# Mutating a minibinder against an Arthrobacter endonuclease domain-containing protein

The target is an endonuclease domain-containing protein from Arthrobacter.

Target sequence: MDRGAESLLETLARTYFRQAGITVEPQVYIDGVGYVDLLVEGRLIVELDGRHHGSWAQIKKDQRRNNVSVVRGYAVLRYHYDDVVHRPAQMVAEVLAVLARRPSA

Starting minibinder: PKSRAEIERELRELVPELWDGMARYFRRNPPEDGEDREEREREFRDMVIDVAASMLGNGVSRELIKRELRRFIRRYQ

Predicted complex (target, then binder):
């Protein structure tokens, strides 16, 4: 995904989360993980894949980041362009479902 | 559900500078050699409009839509 399209997708997801009353921080650095697209309520990582995401190298990198994030105690959700643009209510509902579980002690 | 033409008309009223902003972005970020330039520009515009349509269709306020699309355009100046 080019830089402009990536920025728009992040903006869209952030807008939907804020409308739902969800606290979200973009482009957060997490020690051991790196920069994540969105950090929700300080404990849920949301990664956003653009329309052309899916190269073999990208998939491998995504899996590694996901594993490291989970090991470090974060929940992780990953959404594609179509999820954010065409099914935002489902994305928000899933995020809310994760947030309804107790934060890790 | 609104037609594409209705959405575009509404966006032209709300953020008239959007089309010039998209055109400027595409001129500065041309597709790779061998790609269909017109098709790539069309796909880019469709994506931006899809994002805007998503906001309109999901209850995002007009003021917020205007602000976010203007911020997007300014990133490519």
């Amino acid at each position: 995904m080019d830089r402009g399209a990536e920025s728009l997708l992040e903006t869209l997801a952030r807008t939907y989360f804020r409308q739902a009353g969800i606290t979200v921080e973009p482009q957060v650095y997490i020690d051991g993980v790196g920069y994540v697209d969105l950090l929700v309520e300080g404990r849920l990582i949301v990664e956003l894949d653009g329309r052309h995401h899916g190269s073999w190298a990208q998939i491998k990198k995504d899996q590694r980041r996901n594993n490291v994030s989970v090991v470090r105690g974060y929940a992780v959700l990953r959404y594609h362009y179509d999820d954010v643009v065409h099914r935002p209510a489902q994305m928000v509902a899933e995020v809310l479902a994760v947030l309804a579980r107790r934060p890790s002690a | 559900p609104k037609s594409r033409a209705e959405i575009e008309r509404e966006l032209r009223e709300l953020v008239p500078e959007l089309w010039d902003g998209m055109a400027r972005y595409f001129r500065r970020n041309p597709p790779e050699d061998g790609e269909d330039r017109e098709e790539r520009e069309r796909e880019f515009r469709d994506m931006v409009i899809d994002v805007a349509a998503s906001m309109l269709g999901n209850g995002v306020s007009r003021e917020l839509i205007k602000r976010e699309l203007r911020r997007f355009i300014r990133r490519y100046q």

All structures here are predicted, and each effect on binding is judged from a computed score for the interface, with nothing measured.

## Val51Ala + Leu69Glu

This mutant ranks far lower than the starting design, which remains the template for further mutations. In the binder, Val51 on helix 3 rests against target Leu8 and Leu12, while Leu69 on helix 4 grazes Leu8. The mutant cannot be placed reliably on the target. Shrinking one greasy side chain and charging another probably spoils the fit to these leucines.

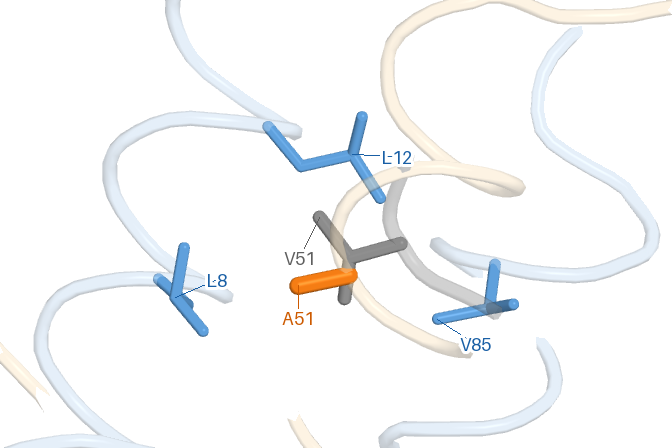
Val51Ala near target Leu8, Leu12 and Val85, with the mutant laid onto the earlier pose (old side chain gray, new orange, target residues blue). In every panel, a dashed line is a polar contact in that particular model; the description keeps to bonds found in a majority of the models.

## Tyr76His

Predicted affinity is essentially unchanged, so the template keeps Tyr76. Near the binder's C-terminus, the tyrosine hydrogen-bonds to the backbone of target Gly4. Histidine loses that bond but lies against Gly4 and Ser7, and binder Glu68 gains a salt bridge to target Arg14. The lost bond seems either minor or compensated.

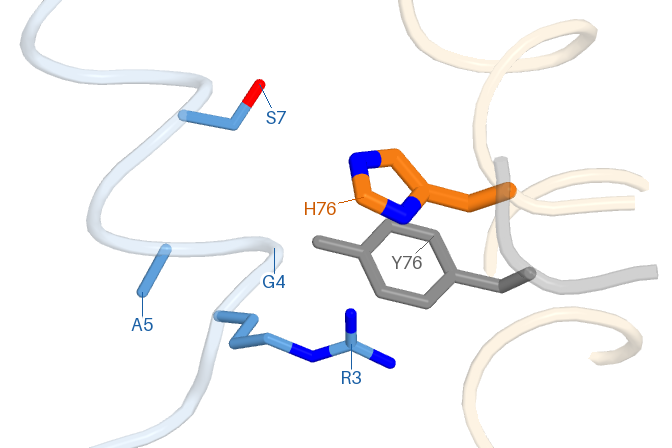
Tyr76His with target Arg3, Gly4, Ala5 and Ser7.

## Arg40Ala + Asp50Glu + Arg67Glu

Together these are expected to help, and the mutant becomes the template. On binder helix 3, Asp50 only skims the target. The longer Glu50 forms a salt bridge to target Arg51, hydrogen-bonds to Tyr81 and His86, and leans on Tyr81 and Val85. On helix 4, Glu67 pairs with target Arg18, where Arg67 had no lasting contact. Ala40 merely brushes target Met1. Better reach and complementary charge are plausible reasons, though the credit cannot be divided.

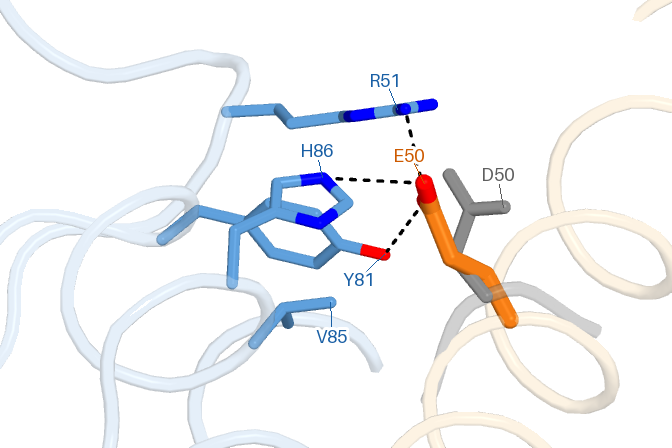
Asp50Glu with target Arg51, Tyr81, Val85 and His86.

## Asn58Gln + Glu67Arg

This pair is inferior by the score and is dropped. Binder Asn58, on helix 3, hydrogen-bonds to target Tyr16. Glutamine still touches that ring and reaches Pro88, but loses the bond. Restoring the binder's Arg67 also removes the salt bridge to target Arg18. Either loss could explain the decline.

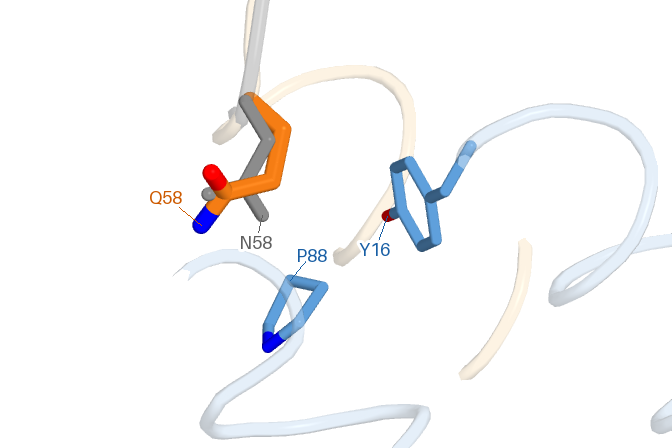
Asn58Gln with target Tyr16 and Pro88.

## Pro30Glu + Ser54Pro + Phe72Val

Predicted affinity falls sharply, and no dependable complex emerges. In the template, Ser54 on helix 3 hydrogen-bonds to target Tyr16 and the backbone of Val85. Proline lacks the hydroxyl and tends to distort helices. Valine also offers less surface than binder Phe72, which covers target Ser7 and Leu8. The binder's loop residue Pro30 has no regular contact to lose.

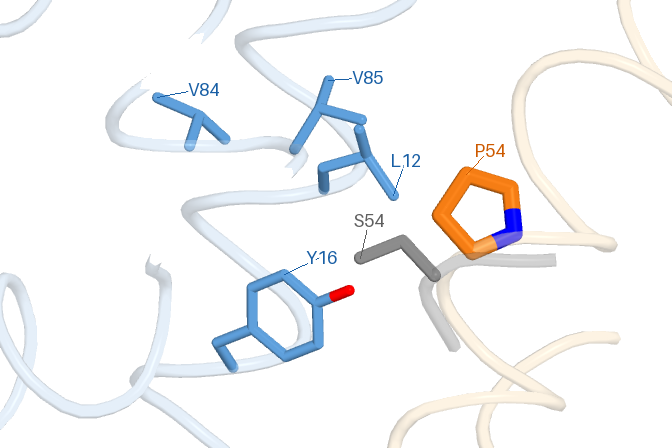
Ser54Pro with target Leu12, Tyr16, Val84 and Val85.

## Glu50Val + Ser54Ile

The mutant ranks far below the template, and its position on the target is uncertain. Both mutations put branched hydrocarbons on binder helix 3 in place of polar groups that bond to target Arg51, Tyr81, His86, Tyr16 and the Val85 backbone. Despite its greasy and aromatic side chains, this patch appears to need hydrogen-bonding partners.

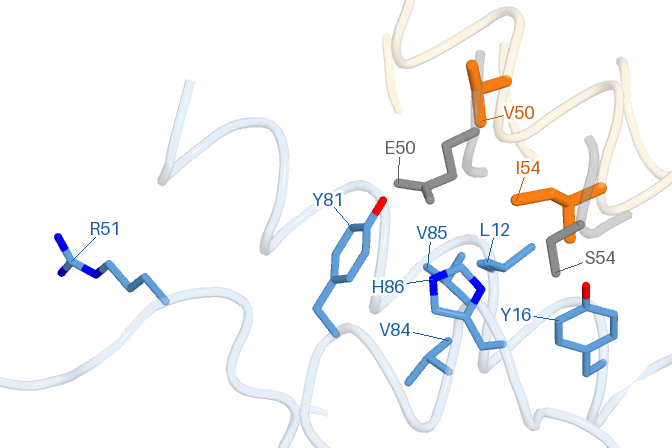
Ser54Ile and Glu50Val with target Leu12, Tyr16, Arg51, Tyr81, Val84, Val85 and His86.

## Glu50Gln + Glu68Leu

These mutations are expected to hurt badly, and the binder again has no clear placement. In the template, Glu50 pairs with target Arg51, and Glu68 on helix 4 with Arg14 and Arg18. Glutamine preserves shape but not charge, while leucine has no polar group. Neutralizing acids that face an arginine-rich surface is the likely problem.

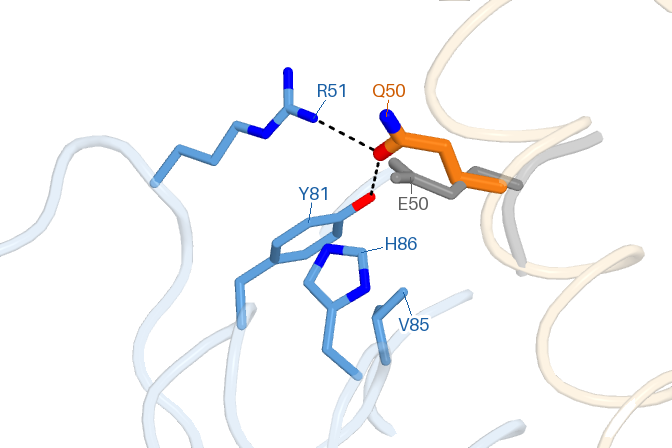
Glu50Gln with target Arg51, Tyr81, Val85 and His86.

## Asn29Leu

Asn29Leu ranks higher and joins the template. In this binder loop, asparagine grazes target Met1, and leucine is only in light contact with Met1 and Arg3. Nearby, binder Tyr25 moves its hydrogen bond from the backbone of target Gly4 to Ser7. The gain belongs to this single mutation, but such small contact changes do not clearly explain it.

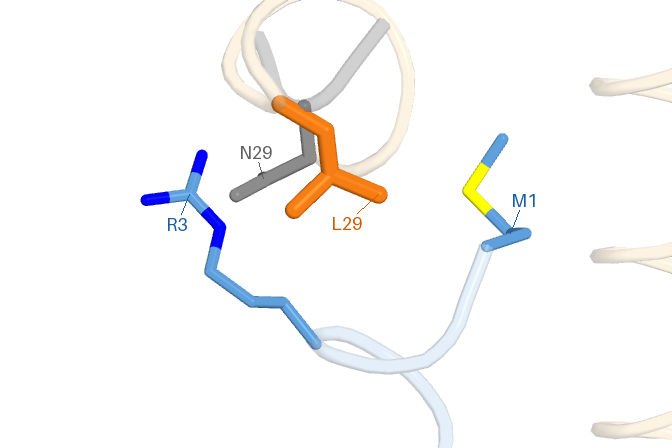
Asn29Leu with target Met1 and Arg3.

## Asn58Lys + Leu64Phe

Predicted affinity is lower, so neither is kept. Binder Lys58 gives up the hydrogen bond to target Tyr16, though its backbone bonds to Gln19. On binder helix 4, Leu64 nestles against target Thr15, Arg18 and Gln19, whereas phenylalanine meets Thr11 instead. The binder shifts, and its Ser54 loses a backbone bond to Tyr16. The larger side chains may not fit the original arrangement.

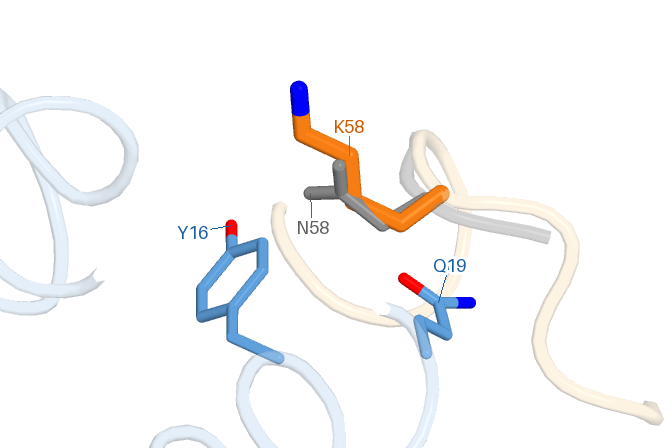
Asn58Lys with target Tyr16 and Gln19, with the old binder laid onto the new pose.

## Met55His + Ser61Ala + Phe72Ala

This combination is far inferior by the score and yields no trustworthy pose. Binder Met55, on helix 3, lies across target Leu12 and Thr15, a spot that may suit a rigid, polar histidine poorly. Ala72 removes the binder ring that covers target Leu8, so hydrophobic contact probably suffers at both sites. The binder's loop residue Ser61 has no persistent partner in the template.

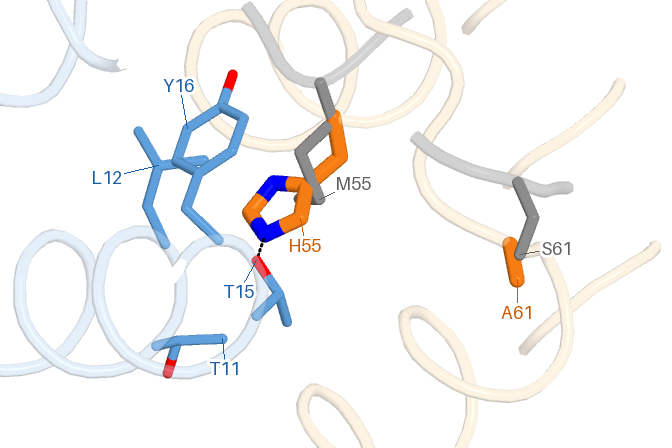
Met55His and Ser61Ala with target Thr11, Leu12, Thr15 and Tyr16.

## Leu29Glu + Glu32Arg + Glu68Gln

The mutant ranks lower, and the template stands. In the binder loop, Glu29 gains a salt bridge to target Arg3, but Arg32 brings a positive charge close to that same arginine. Binder Gln68 touches target Thr11 and forfeits the glutamate's salt bridges to Arg14 and Arg18. These costs seem to outweigh the new pairing.

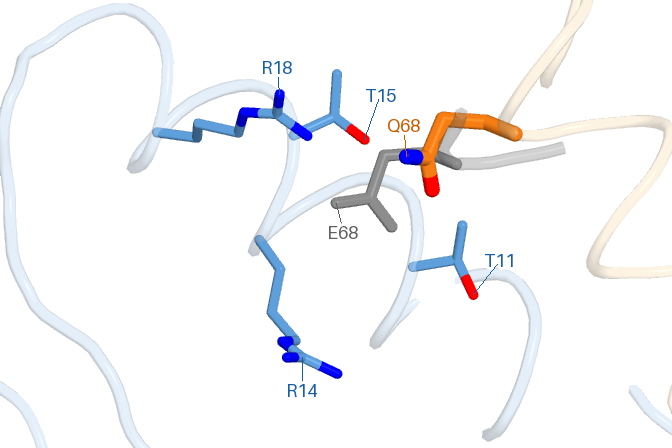
Glu68Gln with target Thr11, Arg14, Thr15 and Arg18.

## Met47Ile + Val48Tyr + Met55Phe

These helix 3 mutations are expected to hurt considerably. Binder Ile47 keeps target Ala5 and Tyr81 but trades Leu8 for Met1. Tyr48 meets target Leu8 as valine did, and Phe55 adds Tyr16 to methionine's contacts with Leu12 and Thr15. The contacts alone do not account for so large a drop, though bulkier, stiffer side chains may fit less well.

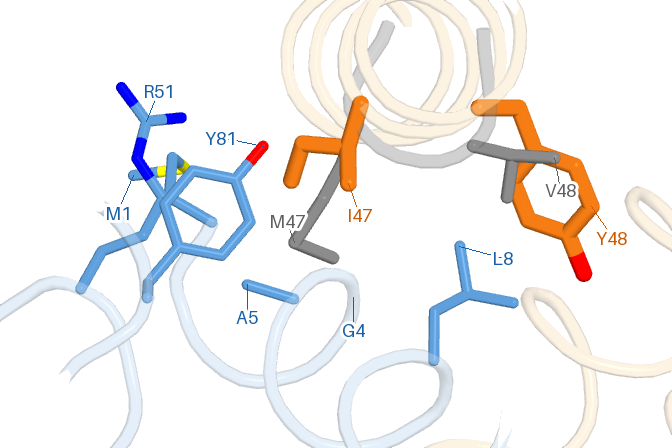
Met47Ile and Val48Tyr with target Met1, Gly4, Ala5, Leu8, Arg51 and Tyr81.

## Glu35Ile + Val60Arg + Leu64Met

Predicted affinity is much lower, with no convincing docked position. The binder's loop residue Val60 sits against target Thr15 and Tyr16, so arginine would bring bulk and positive charge near target Arg18. Methionine may also fill the neighboring Leu64 site less snugly. Binder Glu35, in another loop, makes no sustained contact.

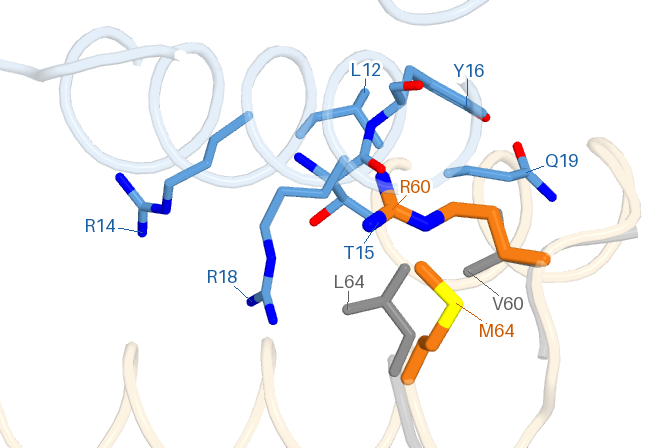
Val60Arg and Leu64Met near target Leu12, Arg14, Thr15, Tyr16, Arg18 and Gln19, with the mutant laid onto the earlier pose.

## Glu32Asp + Met55Leu + Leu64Thr

The mutant ranks far lower. Binder Asp32 gains a salt bridge to target Arg3, and Leu55 retains methionine's partners, Leu12 and Thr15. The smaller Thr64, however, loses leucine's hold on target Thr15, Arg18 and Gln19. That is the most visible suspect, although binder Tyr25, Met47 and Ser54 also lose contacts.

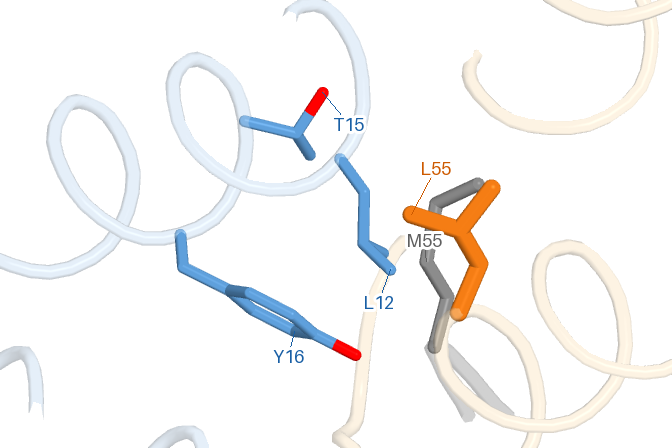
Met55Leu with target Leu12, Thr15 and Tyr16.

## Met47Leu + Ser54Val + Arg75Leu

This trio is inferior by the score and is set aside. Binder Leu47 keeps target Ala5 and Leu8 but no longer reaches Tyr81, and binder Glu50 pulls away from Tyr81 and Val85. Val54 loses serine's hydrogen bonds, and Leu75 on helix 4 loses arginine's bond to target Ser7. Helix 3 appears to sit less closely against the target.

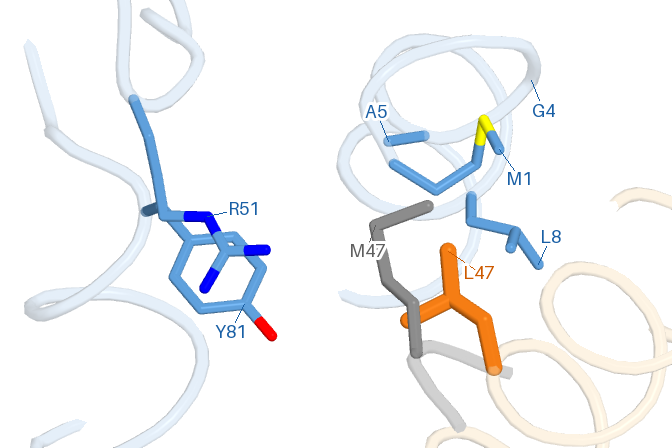
Met47Leu with target Met1, Gly4, Ala5, Leu8, Arg51 and Tyr81.

## Glu32Leu

Glu32Leu ranks about level with the template and is not adopted. In this binder loop, glutamate brushes target Met1, while leucine rests on Arg3. The new contact brings no evident benefit, suggesting a tolerant position at the interface's edge.

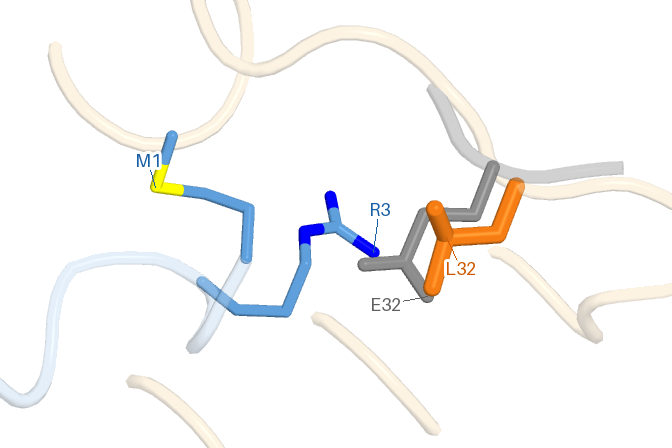
Glu32Leu with target Met1 and Arg3.

## Gly57Asn + Arg75Lys

Predicted affinity is higher, and both mutations enter the template. Neither glycine nor asparagine at binder position 57 contacts the target consistently, and Lys75 loses arginine's hydrogen bond to target Ser7. Elsewhere, the backbones of binder Pro30 and Ser61 gain bonds to target Arg3 and Gln19, and binder Arg71 settles against Arg14. The benefit may be indirect, perhaps from replacing a flexible glycine in helix 3.

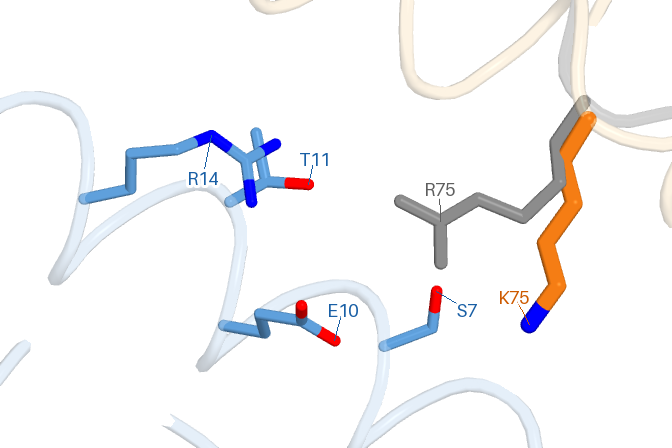
Arg75Lys with target Ser7, Glu10, Thr11 and Arg14.

## Phe44Tyr + Ser61Ala + Arg71Gln

The combination is expected to hurt and is not kept. On binder helix 4, Gln71 replaces a like-charge encounter with target Arg14 and Arg18 with a hydrogen bond to Arg14, which looks favorable. Binder Ala61 keeps the backbone bond to target Gln19, and Tyr44 on helix 3 just grazes Gly4. Binder Tyr25 loses its bond to target Ser7, but Tyr76 gains one. These contacts leave the decline unexplained.

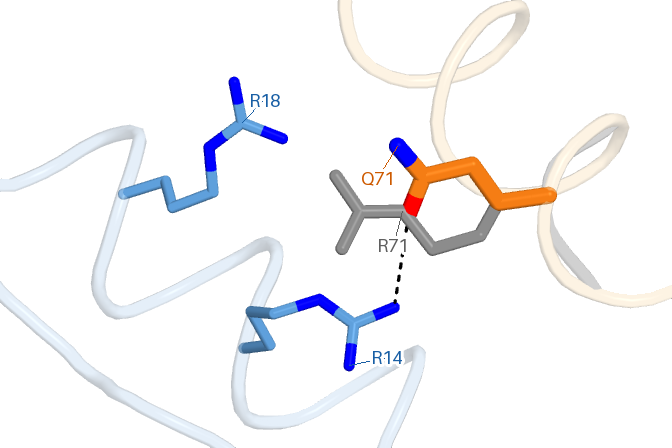
Arg71Gln with target Arg14 and Arg18.

## The resulting design

The top-ranked design carries Asn29Leu + Arg40Ala + Asp50Glu + Gly57Asn + Arg67Glu + Arg75Lys. It ranks far higher than the start, and its interface is predicted with confidence.

Final sequence: PKSRAEIERELRELVPELWDGMARYFRRLPPEDGEDREEAEREFRDMVIEVAASMLNNGVSRELIKEELRRFIRKYQ

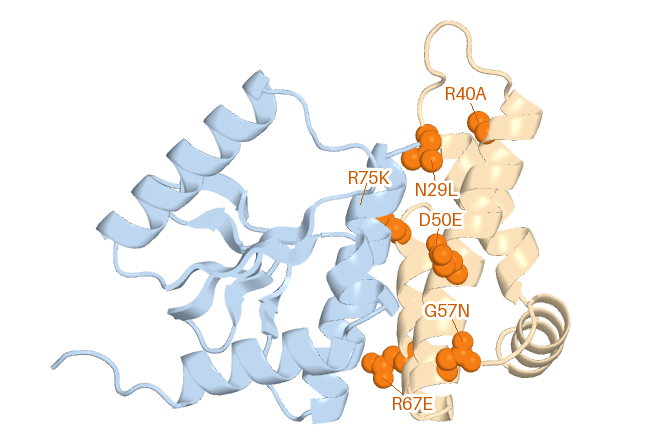
The final complex, with the target pale blue, the binder pale orange and side chains that differ from the start as orange spheres.

## What the predictions favor for this target

Most mutations came in groups, so preferences at single positions are largely inferred. The predictions favor a hydrophobic center, with binder Met47, Val48, Val51, Met55 and Phe72 covering the target helix around Leu8 and Leu12. Binder Val60 and Leu64 extend that cover toward target Thr15 and Gln19. Every mutant that altered these side chains ranks lower, even when the replacements were hydrophobic.

Beside this center, the predictions favor short polar side chains, with binder Ser54 bonding to target Tyr16 and the Val85 backbone, and Asn58 to Tyr16. Binder Glu50 bonds to target Tyr81, although its earlier links to Arg51 and His86 are absent from the final model. Acids at binder positions 67 and 68 complement target Arg18 and Arg14.

The edges are harder to read: binder positions 32 and 76 each tolerate a substitution, and leucine outranks asparagine at 29 for unclear reasons. The predictions argue against resizing the hydrophobic center, neutralizing the acids at 50, 67 and 68, lengthening Asn58, or putting proline or a branched hydrocarbon in place of Ser54.